Nanobody variants against a CdiA C-terminal domain protein from Pseudoleptotrichia goodfellowii

The surface that the nanobody covers is mostly the exposed face of several target β-strands, with greasy side chains in the middle and polar or charged loops at the edges. The target is the tRNA nuclease CdiA C-terminal domain-containing protein of Pseudoleptotrichia goodfellowii, and the sequence used may be only one domain of it. CdiA proteins are best known as bacterial toxins that act on neighbouring cells by contact.

Target sequence: MYEGKSDIEVKPQGSYKGQQAADYGEKGSVRPDISVKKDGELVETYEVKNYNKENYNSMASKIGEQAIKRAEELPKTATQKIVIDTRGQKITKEIKESVIKKIIEKSNGKIKKENIIFME

Starting nanobody sequence: QVQLVESGGSLVQPGGSLRLSCAASGRSLSNFLMGWFRQAPGKEREFVAAIVWIVGITNYADSAKGRFTLSRDNTKNTVYLQMNSLKPDDTAVYYCAAAPISAGRLTEETAAYWGQGTQVTVSS

Predicted complex (target, then binder):
Amino acid sequence: MYEGKSDIEVKPQGSYKGQQAADYGEKGSVRPDISVKKDGELVETYEVKNYNKENYNSMASKIGEQAIKRAEELPKTATQKIVIDTRGQKITKEIKESVIKKIIEKSNGKIKKENIIFME
Amino acid sequence: QVQLVESGGSLVQPGGSLRLSCAASGRSLSNFLMGWFRQAPGKEREFVAAIVWIVGITNYADSAKGRFTLSRDNTKNTVYLQMNSLKPDDTAVYYCAAAPISAGRLTEETAAYWGQGTQVTVSS
């Protein structure tokens, strides 16, 4: 039982299937890098990617394809968000725009622009 | 090894504002929850606020909501606690703390690293 009145809990590697929690490794489940719960309800998931910029096309395609699969299995209350860790690299505005466009296209719009975060 | 160093505690009048800083060193903070606890004289240490470093999500105790804002600066490896509308009840030693993200929450029991504390006194 929780002490205090914190209403936010984070869980790395939480597993989900059929829009509810699932056992680790269950066939057909999805496992976001970070799950955020508010009052026991999954409200956000985060994927954190730290790729070399020359691999950003592959990264964006994988993010998009995974987002579609995750939308099938995550609770409908959950928003999928992406963190792209660019620290240690020089990333131009043009590269960011290209990555954003590809993620949106490859996810069939399941990931919105405002849900793509660059950590600089 | 993570080292946490607080600064910014001082004497302020009721209604005033103060900004605390906690600089971290030793390793990347990407896999940490970081935040603040406080301990008033004669009371148990209590949670104030926490941030999930890599994603920036914050969480506040009820006593801090609406008055305190927690933020972080990736380039300086520092968290900040902006405290506004200070009251005498906010008088305490404020401690910076960090827990691995796998712990799920920043609590006194999950915190792996602590600072030495900085004194905040709210008095006329």

Residues are numbered sequentially along each chain, so nanobody positions do not follow an antibody numbering scheme. Every structure and every outcome below is computed; nothing has been measured.

In the starting model, the nanobody's Leu33, Val52 and Ile101 meet the target's Val10, with Ile101 also reaching Ile34. Ile54, Val55 and Ile57 cover a neighbouring patch that includes the target's Val36, Tyr46, Val48 and Met119. Around this greasy centre, binder Ser30 hydrogen-bonds to target Arg87, Asn59 to Ser6, and Arg105 forms a salt bridge with Glu9. The starting design is the first baseline, and each variant is compared with the baseline of its moment.

1. This variant carries p.Leu33Val, in CDR1. The modelled interaction gets weaker, and the baseline stays as it is. Leu33 packs against the target's Val10, whereas the model finds no reliable placement for the valine. Valine is also nonpolar but smaller, so the likely problem is that it fills less of the space beside Val10.

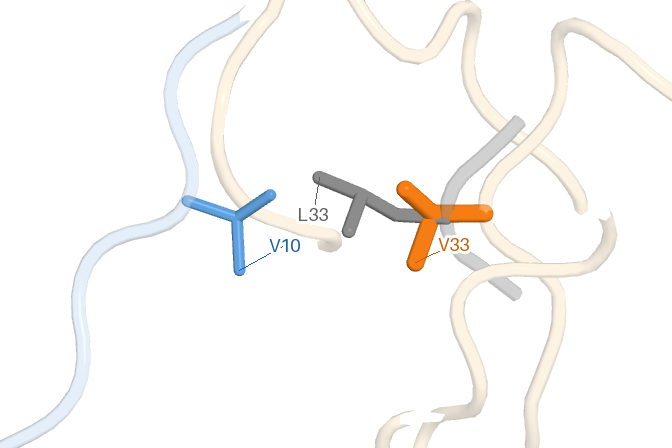
Close-up of p.Leu33Val beside target Val10, with the old side chain in gray, the new one in orange and the target residue in blue. Only one of the repeated predictions is pictured each time, with dashes for its possible hydrogen bonds; the text goes by what most predictions agree on, which may be fewer bonds.

2. Two mutations come together here: p.Phe32Tyr in CDR1 and p.Ile57Tyr in CDR2. Predicted affinity increases, and both become part of the baseline. Residue 32 has no steady contact with the target before or after. Ile57 rests on the target's Val36 and Tyr46; Tyr57 instead touches Ile8, Val36 and Glu44. A tyrosine joins a broad ring to a polar hydroxyl, which plausibly suits this mix of greasy and charged neighbours. Still, the pair is only seen together, so the gain cannot be assigned to either mutation.

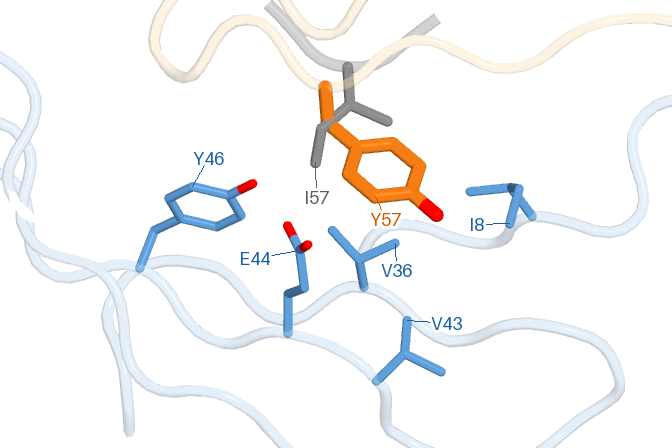
Close-up of p.Ile57Tyr with target residues Ile8, Val36, Val43, Glu44 and Tyr46.

3. The mutation is p.Gly104Phe, in CDR3. It is expected to reduce affinity, and the baseline is kept. Gly104 pairs with the target's Val10 through a hydrogen bond between the two backbones. That bond survives, and the new ring even gains contact with Val10 and Pro12. However, the whole pose shifts, and the binder's framework residue Phe47 loses its contact with target Ser6. The inference is that a bulky side chain costs more here, by displacing the nanobody, than its added contacts return.

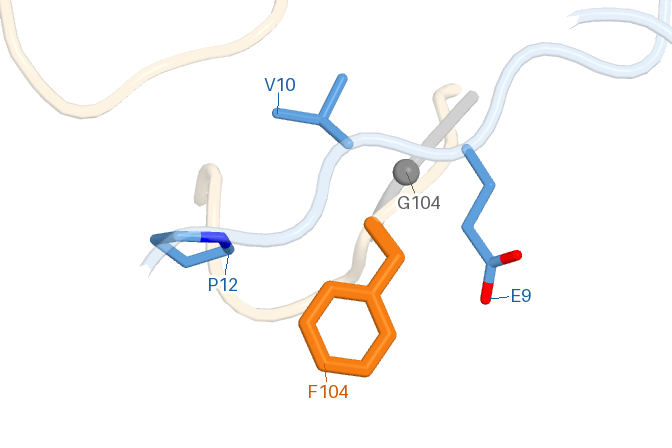
Close-up of p.Gly104Phe with target residues Glu9, Val10 and Pro12.

4. In CDR2, this variant has p.Val55Trp. Computed binding goes down sharply, so the baseline does not change. In the baseline, Val55 sits against the target's Tyr46 and Val83. With tryptophan, the model no longer gives a trustworthy interface at this position. Both side chains are largely nonpolar, which makes size the simplest suspect: the much larger ring system probably does not fit where valine does.

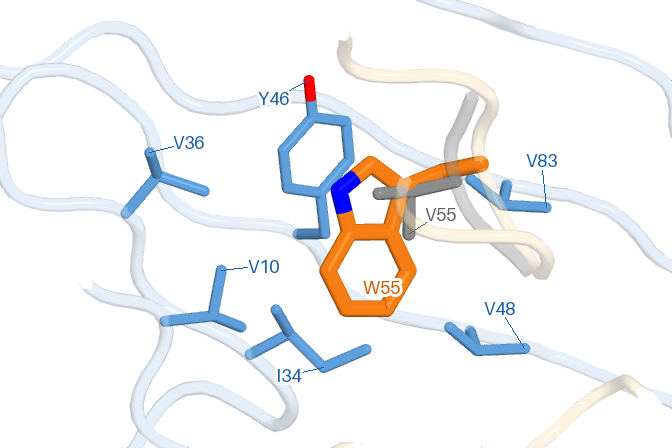
Close-up of p.Val55Trp, laid onto the earlier design's pose, with target residues Val10, Ile34, Val36, Tyr46, Val48 and Val83.

5. Next comes p.Trp53Phe, also in CDR2. The modelled interaction gets much weaker, and the baseline keeps its tryptophan. Trp53 makes only marginal contact with the target's Met119, and Phe53 has no dependable placement at all. Phenylalanine is aromatic too, but smaller. So slight a contact does not explain so large a loss, and the cause stays open.

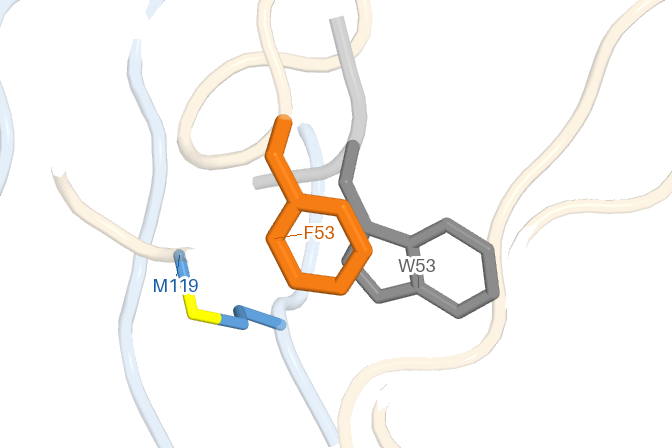
Close-up of p.Trp53Phe beside target Met119.

6. Here the mutation is p.Ser102Arg, in CDR3. Predicted affinity stays about the same, and the baseline is left unchanged. Serine and arginine alike only graze the target's Pro12. Elsewhere, the side chain of binder Arg105 picks up a hydrogen bond to the backbone of target Ile8, with no visible benefit overall. Residue 102 probably lies far enough out at the edge for a long, charged side chain to be tolerated without being useful.

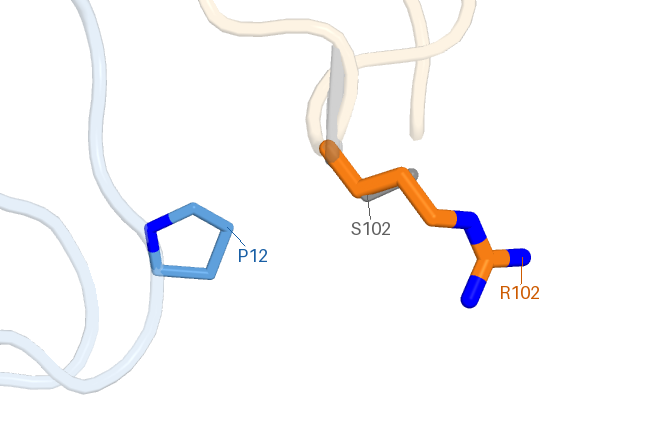
Close-up of p.Ser102Arg beside target Pro12.

7. This variant combines p.Ser30His in CDR1 with p.Ile101Tyr in CDR3. Together they are expected to reduce affinity strongly, and neither is carried forward. Ser30 hydrogen-bonds to the target's Arg87, while Ile101 packs on Val10 and Ile34; after the change, neither residue is placed with confidence. Swapping a compact greasy side chain for a larger, partly polar one beside Val10 and Ile34 may well contribute, but the two mutations are not separated.

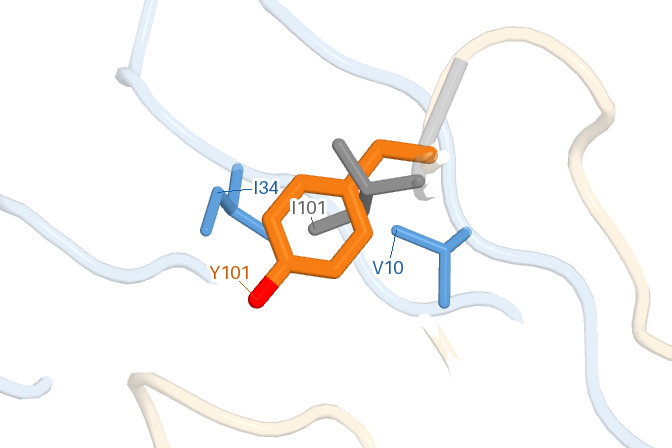
Close-up of p.Ile101Tyr with target residues Val10 and Ile34.

8. At another CDR2 position, the mutation is p.Val52Tyr. Computed binding drops by a large margin, and the baseline stands. Val52 lies against the target's Val10, a contact between two small nonpolar side chains. The tyrosine has no reliable position in the model. It is much bulkier and carries a hydroxyl, so crowding next to Val10 is a reasonable inference.

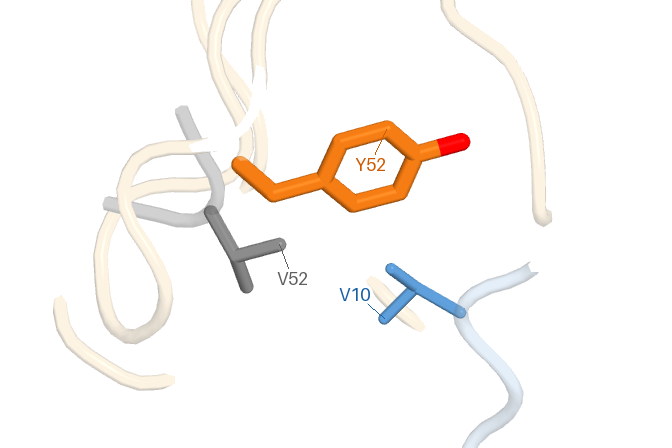
Close-up of p.Val52Tyr beside target Val10.

9. Residue 55 changes again, this time as p.Val55Met. The modelled interaction becomes far weaker, and valine remains in the baseline. Its contacts with the target's Tyr46 and Val83 are not replaced by any confident arrangement. Methionine is nonpolar like valine, so loss of greasy character is not the obvious cause. Its longer side chain may simply be a poor fit for the space that valine occupies.

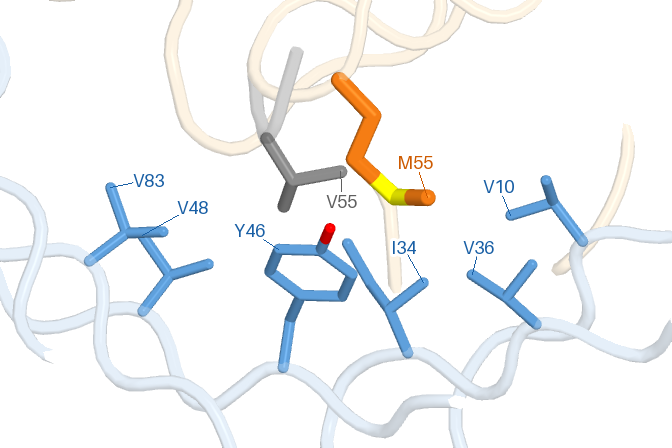
Close-up of p.Val55Met with target residues Val10, Ile34, Val36, Tyr46, Val48 and Val83.

10. Two mutations appear together: p.Tyr57Ser in CDR2 and p.Ala103Gly in CDR3. Predicted affinity decreases greatly, and the baseline retains Tyr57 and Ala103. Tyr57 touches the target's Ile8, Val36 and Glu44, whereas Ala103 has no steady contact; neither replacement is placed reliably. Serine is too small to cover what the tyrosine covers, which may account for part of the loss. The share due to glycine is unknown.

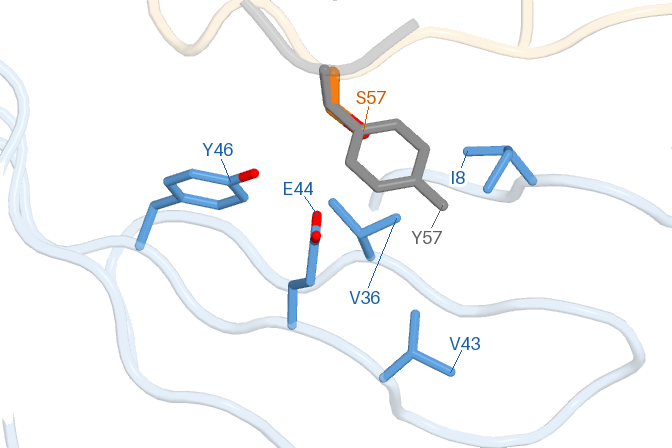
Close-up of p.Tyr57Ser with target residues Ile8, Val36, Val43, Glu44 and Tyr46.

11. The single mutation is p.Val55Asp, in CDR2. It is expected to reduce affinity by a wide margin, and the baseline is unaltered. Val55 contacts the target's Tyr46 and Val83, and the model offers no confident interface for the aspartate. A negative charge is costly to bury among nonpolar neighbours, and that is the likely difficulty.

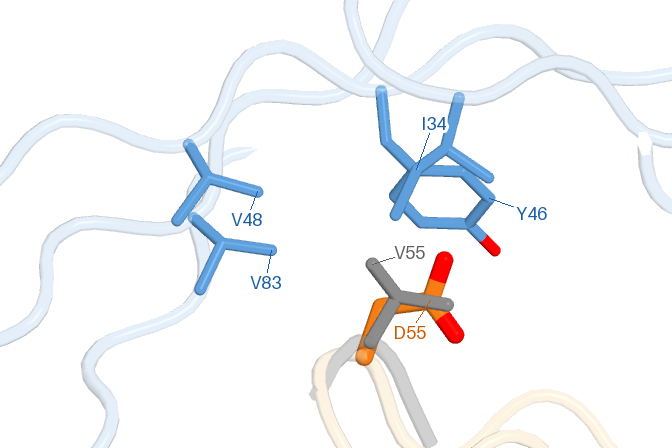
Close-up of p.Val55Asp, laid onto the earlier design's pose, with target residues Ile34, Tyr46, Val48 and Val83.

12. Still in CDR2, this variant has p.Asn59Tyr. The modelled interaction gets stronger, and Tyr59 joins the baseline. Asn59 hydrogen-bonds to the target's Ser6 and packs on Ile8; Tyr59 gives up the hydrogen bond but keeps Ile8. Binder Arg105 gains a salt bridge with target Asp7, while Phe47 loses Ser6 and Tyr57 loses Ile8. With losses and gains mixed, the contacts explain the result only in part. A plausible contribution is the larger nonpolar surface that an aromatic ring offers to Ile8.

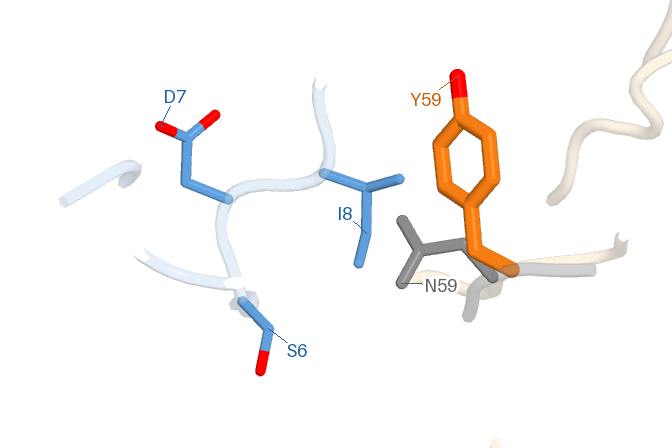
Close-up of p.Asn59Tyr with target residues Ser6, Asp7 and Ile8.

13. The mutation p.Val55Asp returns, now on the baseline that contains Tyr59. Computed binding again falls steeply, and the baseline keeps Val55. As before, the contacts with the target's Tyr46 and Val83 give way to no dependable pose. The changed residue at 59 does not rescue the aspartate, which fits the idea that a charge is unwelcome in this nonpolar spot.

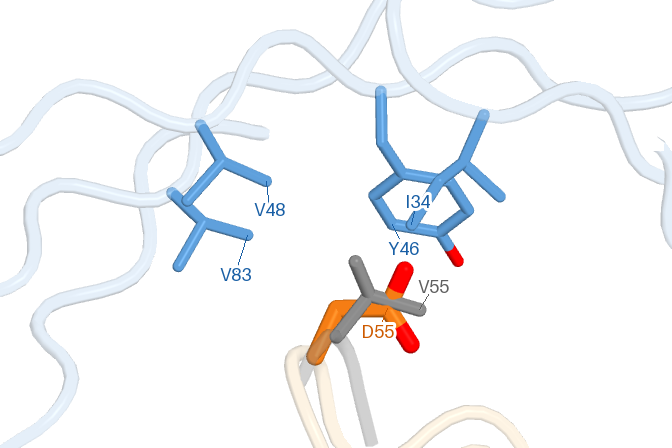
Close-up of p.Val55Asp in the Tyr59 background, laid onto the earlier design's pose, with target residues Ile34, Tyr46, Val48 and Val83.

14. This variant pairs p.Ser30Asn in CDR1 with p.Gly104Tyr in CDR3. Predicted affinity decreases, so neither mutation enters the baseline. Asn30 keeps the hydrogen bond to the target's Arg87. Tyr104 keeps the backbone pairing with Val10 and adds packing on Glu9, Val10, Lys11 and Pro12. More contact thus goes with a poorer prediction. A bulky side chain in place of glycine may impose a strain that the contact list does not show, though the pair leaves the blame unassigned.

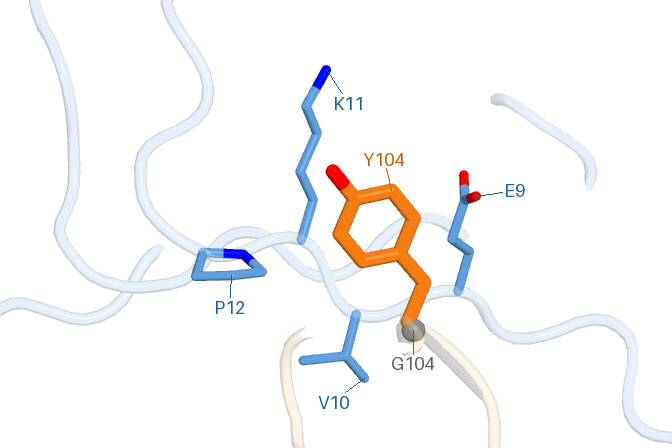
Close-up of p.Gly104Tyr with target residues Glu9, Val10, Lys11 and Pro12.

15. Residue 30 in CDR1 changes alone, as p.Ser30Trp. The mutation is expected to reduce affinity, and the baseline holds on to serine. Ser30 hydrogen-bonds to the target's Arg87. Trp30 packs on Arg87 and Met119 instead, while the binder's Ile54 loses its own contact with Met119. The large ring seems to take over a surface that Ile54 already uses, at the price of a polar interaction.

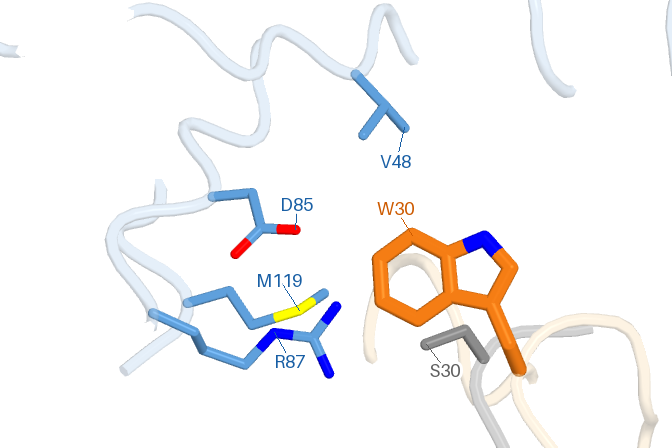
Close-up of p.Ser30Trp with target residues Val48, Asp85, Arg87 and Met119.

16. The mutation is p.Ser30Asp, in CDR1. Computed binding goes up, and Asp30 enters the baseline. The serine's hydrogen bond to the target's Arg87 becomes a salt bridge. Asp30 also comes close to target Asp85, which has the same negative charge and should repel it. The likely reading is that attraction to Arg87 outweighs that repulsion.

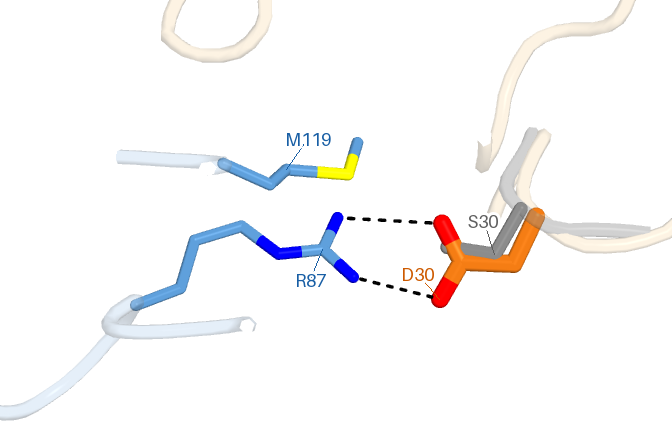
Close-up of p.Ser30Asp with target residues Arg87 and Met119.

The last baseline is the overall best. It carries p.Ser30Asp, p.Phe32Tyr, p.Ile57Tyr and p.Asn59Tyr, and its predicted affinity is far better than that of the starting design. The model is confident of this interface, but whether the nanobody really binds is unknown.

Final nanobody sequence: QVQLVESGGSLVQPGGSLRLSCAASGRSLDNYLMGWFRQAPGKEREFVAAIVWIVGYTYYADSAKGRFTLSRDNTKNTVYLQMNSLKPDDTAVYYCAAAPISAGRLTEETAAYWGQGTQVTVSS

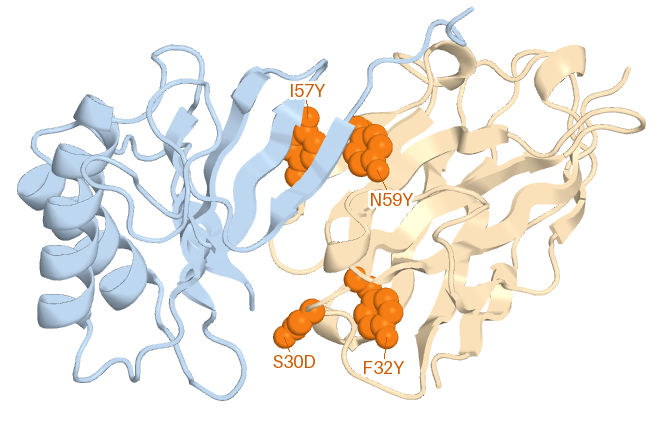
The whole final complex, with the target in pale blue, the binder in pale orange, and the side chains that differ from the start shown as orange spheres.

What this target wants from a binder

The predictions favor a closely fitted nonpolar centre. Leu33, Val52 and Ile101 of the binder gather around the target's Val10, and Val55 sits among Ile34, Tyr46 and Val83. Position 55 gives the clearest lesson: tryptophan, methionine and aspartate all fail there in the model, so a compact, uncharged side chain such as valine is preferred. Leucine is favored over valine at 33, and valine over tyrosine at 52. Isoleucine at 101 looks worth keeping, although its only replacement is tested alongside another mutation.

Around that centre, tyrosine at 59 is favored over asparagine beside target Ile8. Tyrosine at 57 also looks suitable near Val36, Glu44 and Tyr46, with less certainty because both tests of that position include a second mutation. At 30, a negative charge facing Arg87 is preferred to serine or to tryptophan. Arg105 is never varied, but its salt bridges with Asp7 and Glu9 suggest that a positive charge belongs there.

The predictions advise against large side chains at 104, where glycine pairs with the backbone of Val10, and against trimming Trp53, even though its direct contact is slight. They also show that added contacts do not guarantee stronger predicted binding: the fit of the whole interface matters more.